# Shaping a helical minibinder to a bacterial DUF4177 domain

The target was a bacterial DUF4177 domain-containing protein, possibly represented here by a single domain. The site lay mostly on its β-strands, which presented aromatic, aliphatic and polar side chains to a 90-residue helical minibinder.

Target sequence: MTAWEHRTVVVGRGRNADSTPGDWQVDFGDGEVLVGLQTVLDYYGSREWELVTLLPQSWAASSGQFGPWDITQYRAVFKRATPGSAGSNR

Starting binder sequence: SNVSEDEVVKMAQELMDEIKEKAEKAEDKAQKLIAEILYDMVKNLHDNIAAGNVGGHWPKVLQPLKMAAALVMKHMPSESADKLMKALNS

In silico complex, binder last:
Amino acid sequence: MTAWEHRTVVVGRGRNADSTPGDWQVDFGDGEVLVGLQTVLDYYGSREWELVTLLPQSWAASSGQFGPWDITQYRAVFKRATPGSAGSNR
Amino acid sequence: SNVSEDEVVKMAQELMDEIKEKAEKAEDKAQKLIAEILYDMVKNLHDNIAAGNVGGHWPKVLQPLKMAAALVMKHMPSESADKLMKALNS
Repeated sequence: MTAWEHRTVVVGRGRNADSTPGDWQVDFGDGEVLVGLQTVLDYYGSREWELVTLLPQSWAASSGQFGPWDITQYRAVFKRATPGSAGSNR
Repeated sequence: SNVSEDEVVKMAQELMDEIKEKAEKAEDKAQKLIAEILYDMVKNLHDNIAAGNVGGHWPKVLQPLKMAAALVMKHMPSESADKLMKALNS
């Protein structure tokens, strides 16, 4: 019987130098950032993580720099088989 | 749809309460994780609407609410989500 490991990742909207909305990104918080949804999926996929679902987490409620009620963050849910879970904790 | 902000806040709170109860009772780890994410998703919309952060665009908030209710129904059939969806489509 296969045991599954699960992980969630916040995928948020970046901001360009001109303050316009940028591409989707994962910020590891240590200065390293994955920019672009394809890059994020390839990063986790190369580590055997399968995307389970991508759920909205946050919306831009005010009419600030994003359009009103645009999604600003998703939560990605990944899974992979144990023992293939011996990778990075990123 | 003629649903008011106050009615939506009440129904979203009821939905959050139901999701939390189902998450606490869930036996499957993946289902528990997804329920917790759905709770946070609905909470983001609830808190922004309750705080008045709708940016003068009340009709536009109906789309993310419909999306959220549909995502809850997809992952965990819910009386509260059905009630909210019906109110949004009335």

All structures and binding effects described here were computed, and none should be taken as a measurement. Each trial edited the baseline, meaning the best design up to that point, and was compared with it.

## The Leu55 and His6 patches

The first trial, L71K, was predicted to be harmless. In helix 3, the binder's Leu71 had rested against the target's Leu55 and Pro56. Lysine kept only Pro56, perhaps through its aliphatic stem, while contacts formed elsewhere. The baseline stood.

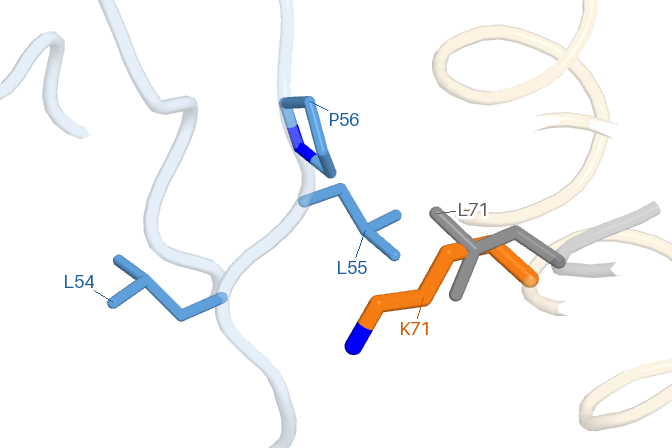
L71K beside the target's Leu55 and Pro56, with the old side chain gray, the new one orange and target residues blue. In every panel, a dashed line is a polar contact in that particular model; a bond that most other predictions lack is treated as absent in the text.

A30L was favored by the calculation and became the baseline. Alanine at this helix 2 position had touched only the target's His6, whereas leucine also reached Val52, probably burying more nonpolar surface. Farther along, the binder's Asn48 gained contact with the target's Trp69.

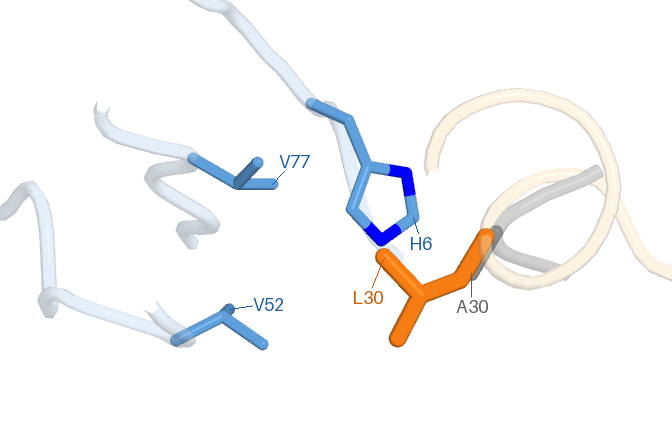
A30L with the target's His6, Val52 and Val77.

## Around Trp59 and Trp69

M41L with N48M ranked far lower and was discarded. In helix 2, Leu41 retained methionine's contacts with the target's Pro56 and Trp59, while Met48 kept Trp69 but lost Ala61. Between them, the binder's Asn44 lost its contact with the target's Ser58 and its hydrogen bond to the Trp59 backbone. Neither edit could be blamed individually.

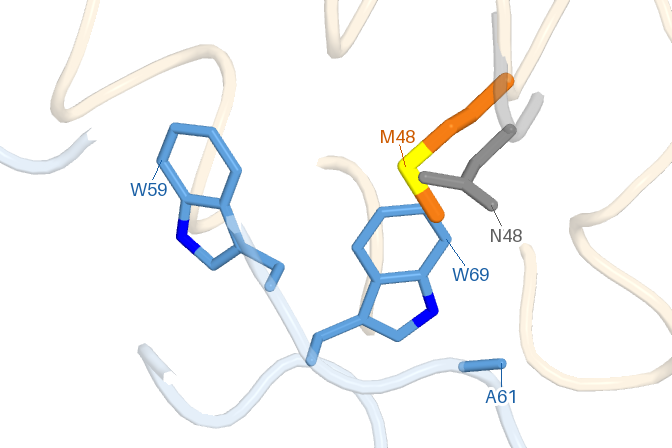
N48M near the target's Trp59, Ala61 and Trp69.

L62I left the ranking essentially unchanged and was not kept. Neither isomer at this helix 3 position consistently touched the target.

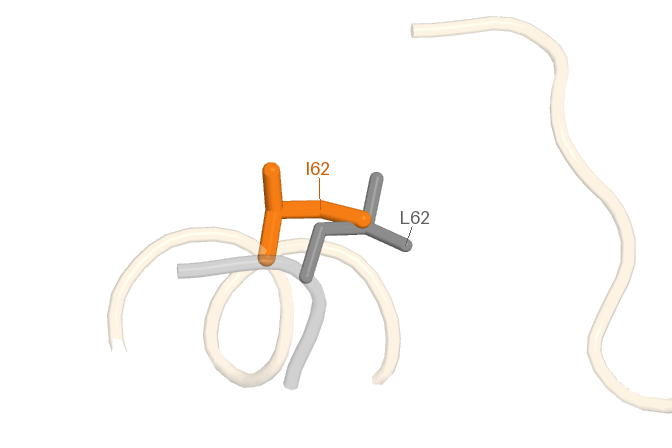
L62I, with no target residue close enough to be drawn.

The pair L33P and L71M was predicted to impair binding and was dropped. Methionine preserved the contacts with the target's Leu55 and Pro56, but proline only grazed Thr8, against which the binder's Leu33 had packed. Proline lacks an amide hydrogen and distorts helices, making it the likelier cause, although it was not tested alone.

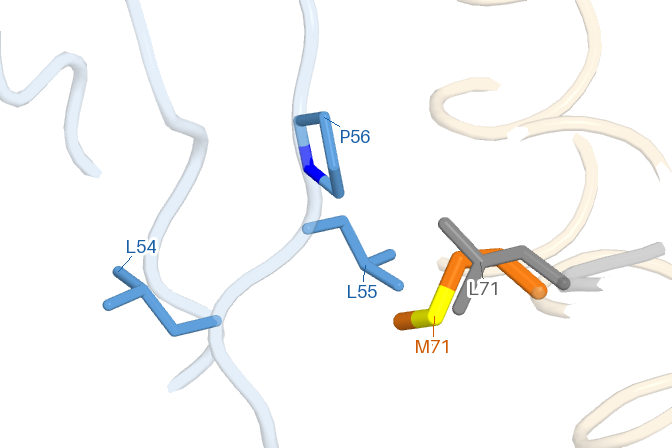
L71M beside the target's Leu55 and Pro56.

L45T was strongly disfavored, so leucine stayed. In helix 2, Leu45 had bridged the target's Trp59 and Trp69, whereas threonine reached only Trp69, and several other binder contacts shifted. A short, polar side chain apparently could not replace leucine against these broad indole rings.

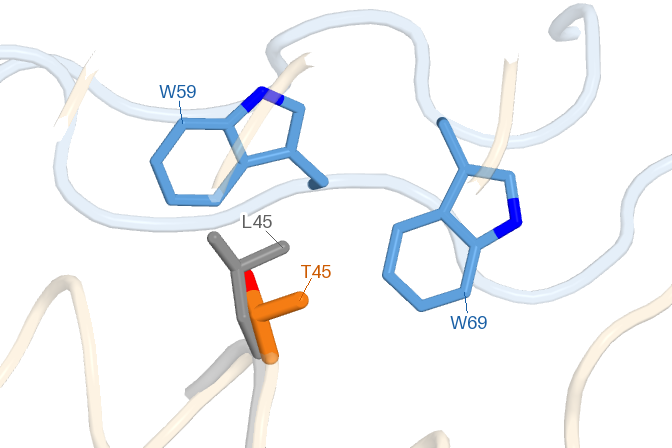
L45T with the target's Trp59 and Trp69.

## Polar contacts across the site

I37V with P64N was predicted to improve binding, and both edits entered the baseline. In helix 2, Val37 kept isoleucine's contacts with the target's Leu55 and Arg75. In helix 3, Pro64 had simply packed against Trp59 and Trp69, but asparagine hydrogen-bonded to Trp59, still lying against it, and to the Trp69 backbone. The binder's Asp40 also gained a salt bridge to the target's Arg75, and the backbone of its loop residue Asn53 bonded to Trp69. These polar links plausibly explained the gain, though the credit could not be divided between the edits.

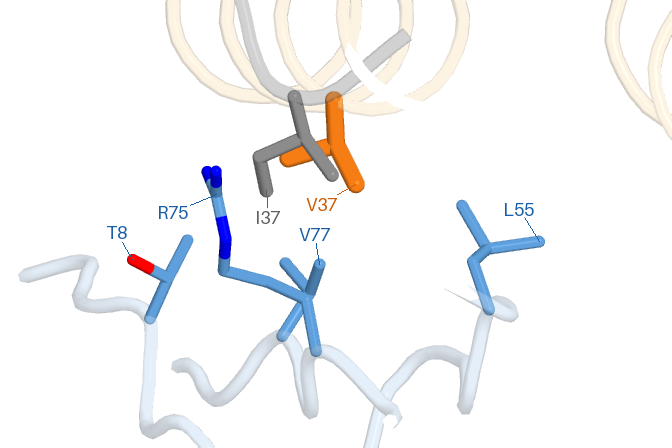
I37V among the target's Thr8, Leu55, Arg75 and Val77.

D40I with K60R ranked much lower and was rejected. Arginine in helix 3 preserved lysine's packing on the target's Trp69 and its salt bridge to Asp70. Isoleucine in helix 2, however, could not pair with Arg75 and merely brushed Trp59, while the binder's Asn44 lost its bond to the target backbone. Removing the carboxylate seemed the more probable cause.

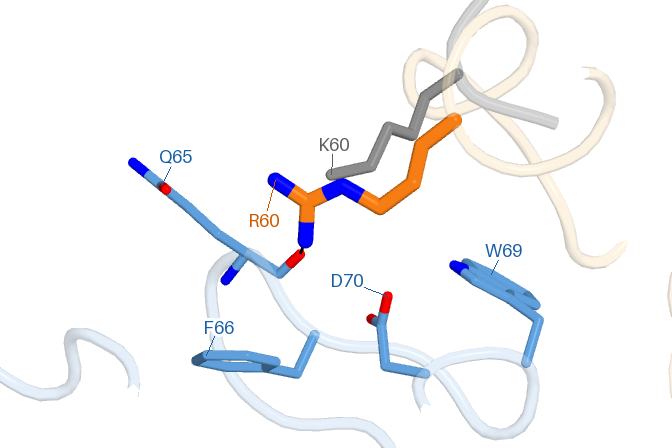
K60R near the target's Trp69 and Asp70, with the old binder laid onto the new pose.

L38M with M67I was predicted to be harmless and was not adopted. Met38 in helix 2 touched the target's Leu55 as leucine had, while Ile67 in helix 3 gave up methionine's contact with the target's Ile71. The binder's Asn44 and Asn64 lost their hydrogen bonds to Trp59, suggesting that neither bond was indispensable.

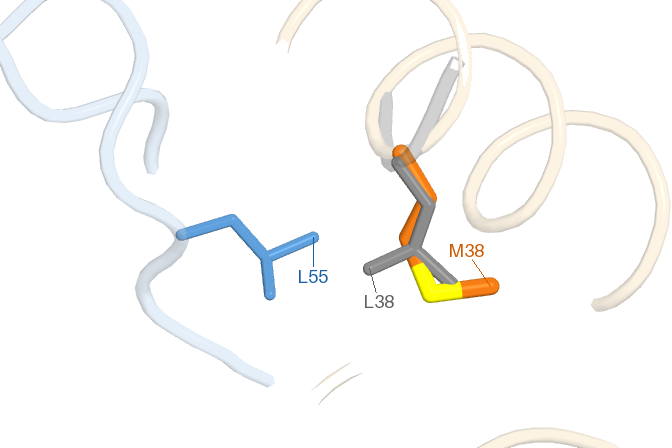
L38M beside the target's Leu55.

## The loop and the Pro56–Trp59 patch

V54I made no appreciable difference, and the baseline remained. Both residues in this binder loop bonded to the target's Trp69 through their backbone, an interaction that need not depend on the side chain.

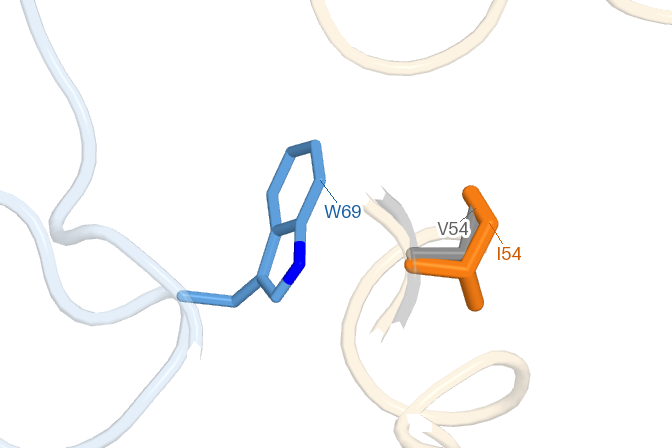
V54I next to the target's Trp69.

M41Q with V61A was predicted to be very harmful and was set aside. Glutamine still lay against the target's Pro56 and Trp59, even adding a hydrogen bond to the Pro56 backbone, and Ala61 in the binder's helix 3 still touched Trp69. Yet the binder's Asp40, Asn44 and Asn53 lost their polar links to the target. Burying an amide, shrinking a nonpolar side chain, or both may have loosened the fit.

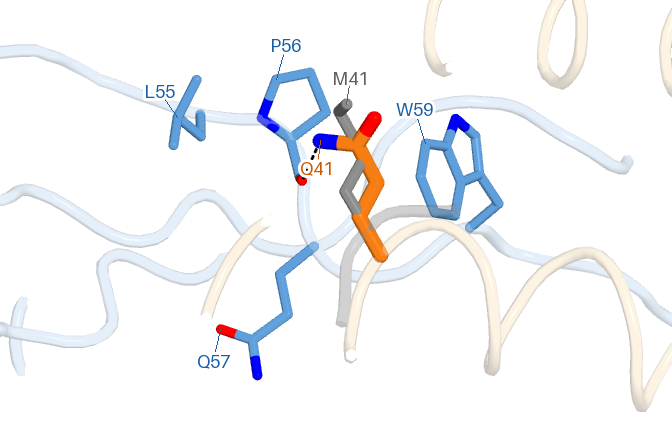
M41Q with the target's Leu55, Pro56, Gln57 and Trp59.

The calculation also strongly disfavored M41W with N53D, which was not retained. Tryptophan kept the contacts with the target's Pro56 and Trp59, but Asp53 lost the loop's backbone bond from that position to Trp69. The binder shifted, separating its Leu30 from the target's Val52 and its Val37 and Asp40 from Arg75. Either the bulky ring or the new charge could have displaced it.

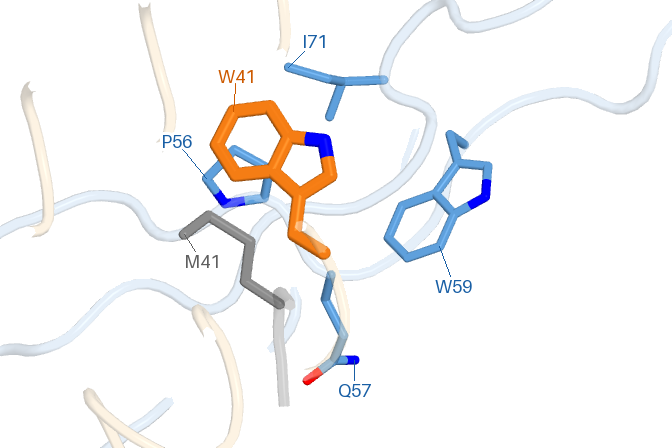
M41W among the target's Pro56, Gln57, Trp59 and Ile71.

## Along helix 2

K29R with L33M ranked level with the baseline and was not carried forward. Arginine, like lysine, only skimmed the target, at His6 and now Trp4. Methionine extended leucine's contact with the target's Thr8 to His6, Arg7 and Val77, but this wider reach brought no predicted benefit.

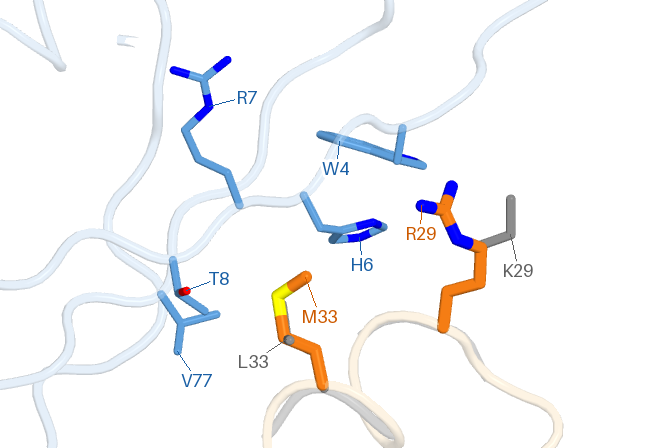
L33M and K29R with the target's Trp4, His6, Arg7, Thr8 and Val77.

L38F ranked lower and was discarded. Phenylalanine still met the target's Leu55, but the binder's Leu30, Asn44 and Met67 lost their packing on Val52, Trp59 and Ile71 respectively, with Met67 moving to Trp59. Since flexible methionine had been tolerated here, the rigid ring probably disturbed the surrounding fit.

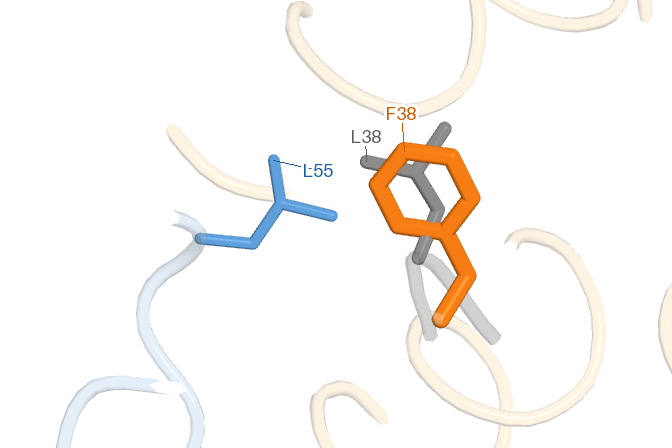
L38F beside the target's Leu55.

L33T with L45Q was predicted to impair binding severely and was rejected. Thr33 left the target's Thr8 and only brushed Arg75, while Gln45 scarcely reached either tryptophan that leucine had bridged. The binder moved, losing its Val52 contact and the salt bridge to Arg75. The result agreed with L45T in suggesting a nonpolar requirement at position 45, although Thr33 may have contributed.

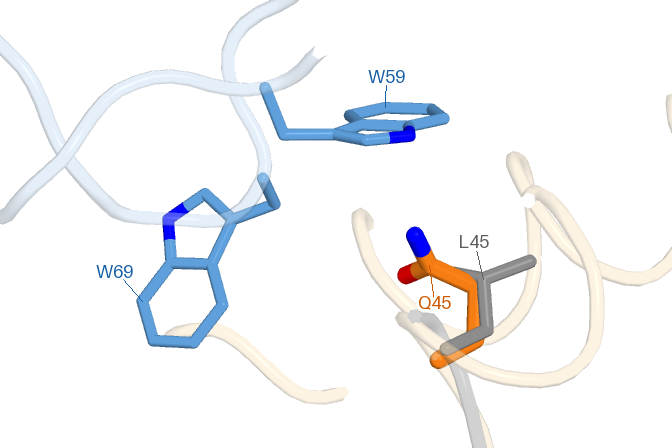
L45Q near the target's Trp59 and Trp69, with the old binder laid onto the new pose.

## The edges near Trp69 and His6

V54S with V61M was predicted to be harmless, and the baseline was retained. Serine preserved the backbone bond to the target's Trp69, and methionine packed against that residue as valine had. Nearby contacts rearranged: the binder's Asn44 switched from the Trp59 backbone to that of Gln57, and its Leu45 lost Trp69 but kept Trp59.

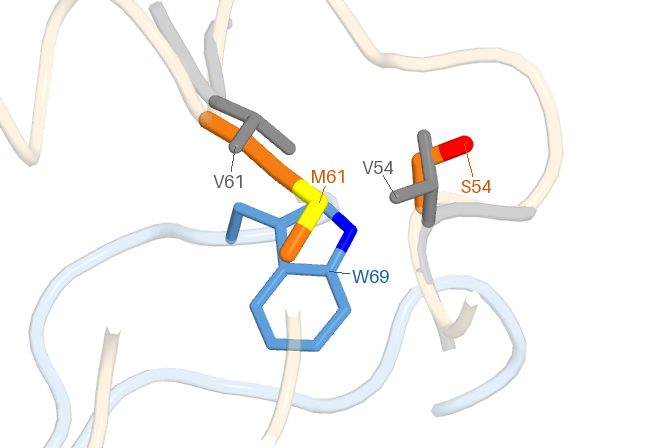
V54S and V61M around the target's Trp69.

K29A with K60E was neither favored nor disfavored and was not kept. Alanine, like lysine, hardly touched the target's His6. Glutamate lost lysine's salt bridge to Asp70 and only grazed Pro68 and Trp69, while the binder's Leu33 gained contact with His6 and Arg7. That salt bridge therefore appeared expendable.

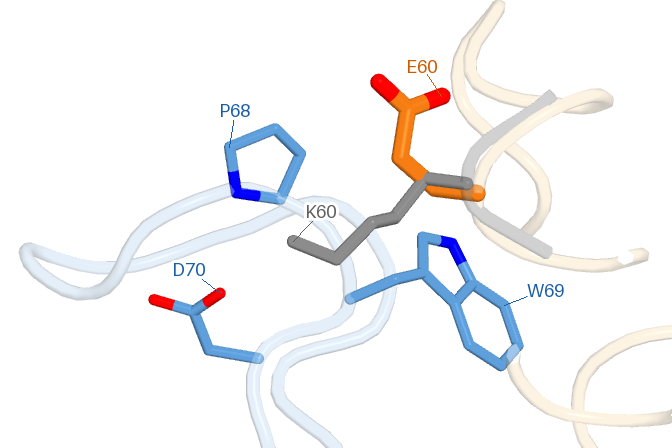
K60E near the target's Pro68, Trp69 and Asp70.

K29F also ranked about the same and was not adopted. Phenylalanine packed on the target's His6 where lysine had only brushed it, but this seemingly peripheral contact offered no predicted advantage.

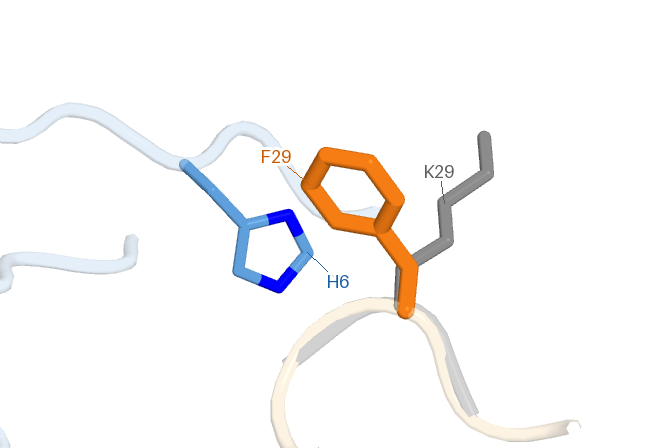
K29F beside the target's His6.

## The interface as a whole

The best design carried A30L, I37V and P64N. It ranked far higher than the starting binder, and its interface was predicted with confidence.

Final binder sequence: SNVSEDEVVKMAQELMDEIKEKAEKAEDKLQKLIAEVLYDMVKNLHDNIAAGNVGGHWPKVLQNLKMAAALVMKHMPSESADKLMKALNS

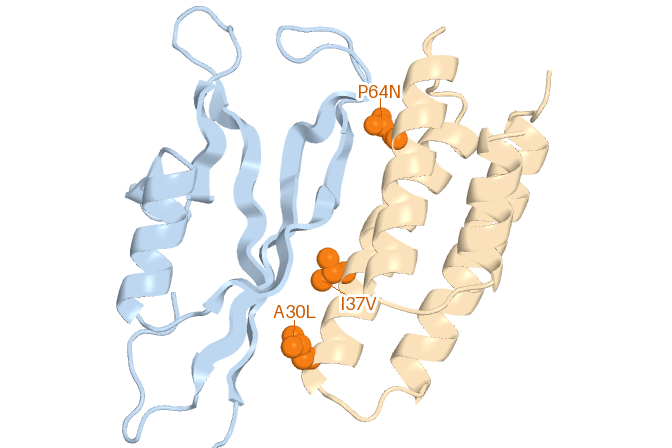
The final complex, with the target pale blue, the binder pale orange and side chains that differ from the start as orange spheres.

The predictions favored a nonpolar strip along the binder's helix 2: Leu30 against the target's His6 and Val52, leucine or methionine at 33 against Thr8, and Val37 with leucine or methionine at 38 against Leu55. Met41 covered the target's Pro56 and Trp59, and Leu45 bridged Trp59 and Trp69. The favored polar partners were the binder's Asp40 for Arg75 and its Asn64 for the tryptophans, the latter introduced together with Val37. Binder positions 29, 54, 60, 62 and 71 appeared more permissive.

The calculations argued most directly against threonine at binder position 45 and phenylalanine at 38. Replacing Met41 or Asp40, or placing proline or threonine at 33, was also disfavored, though only in paired edits. Overall, the predictions favored well-fitted aliphatic side chains with suitably placed polar partners, and did not reward added contact for its own sake.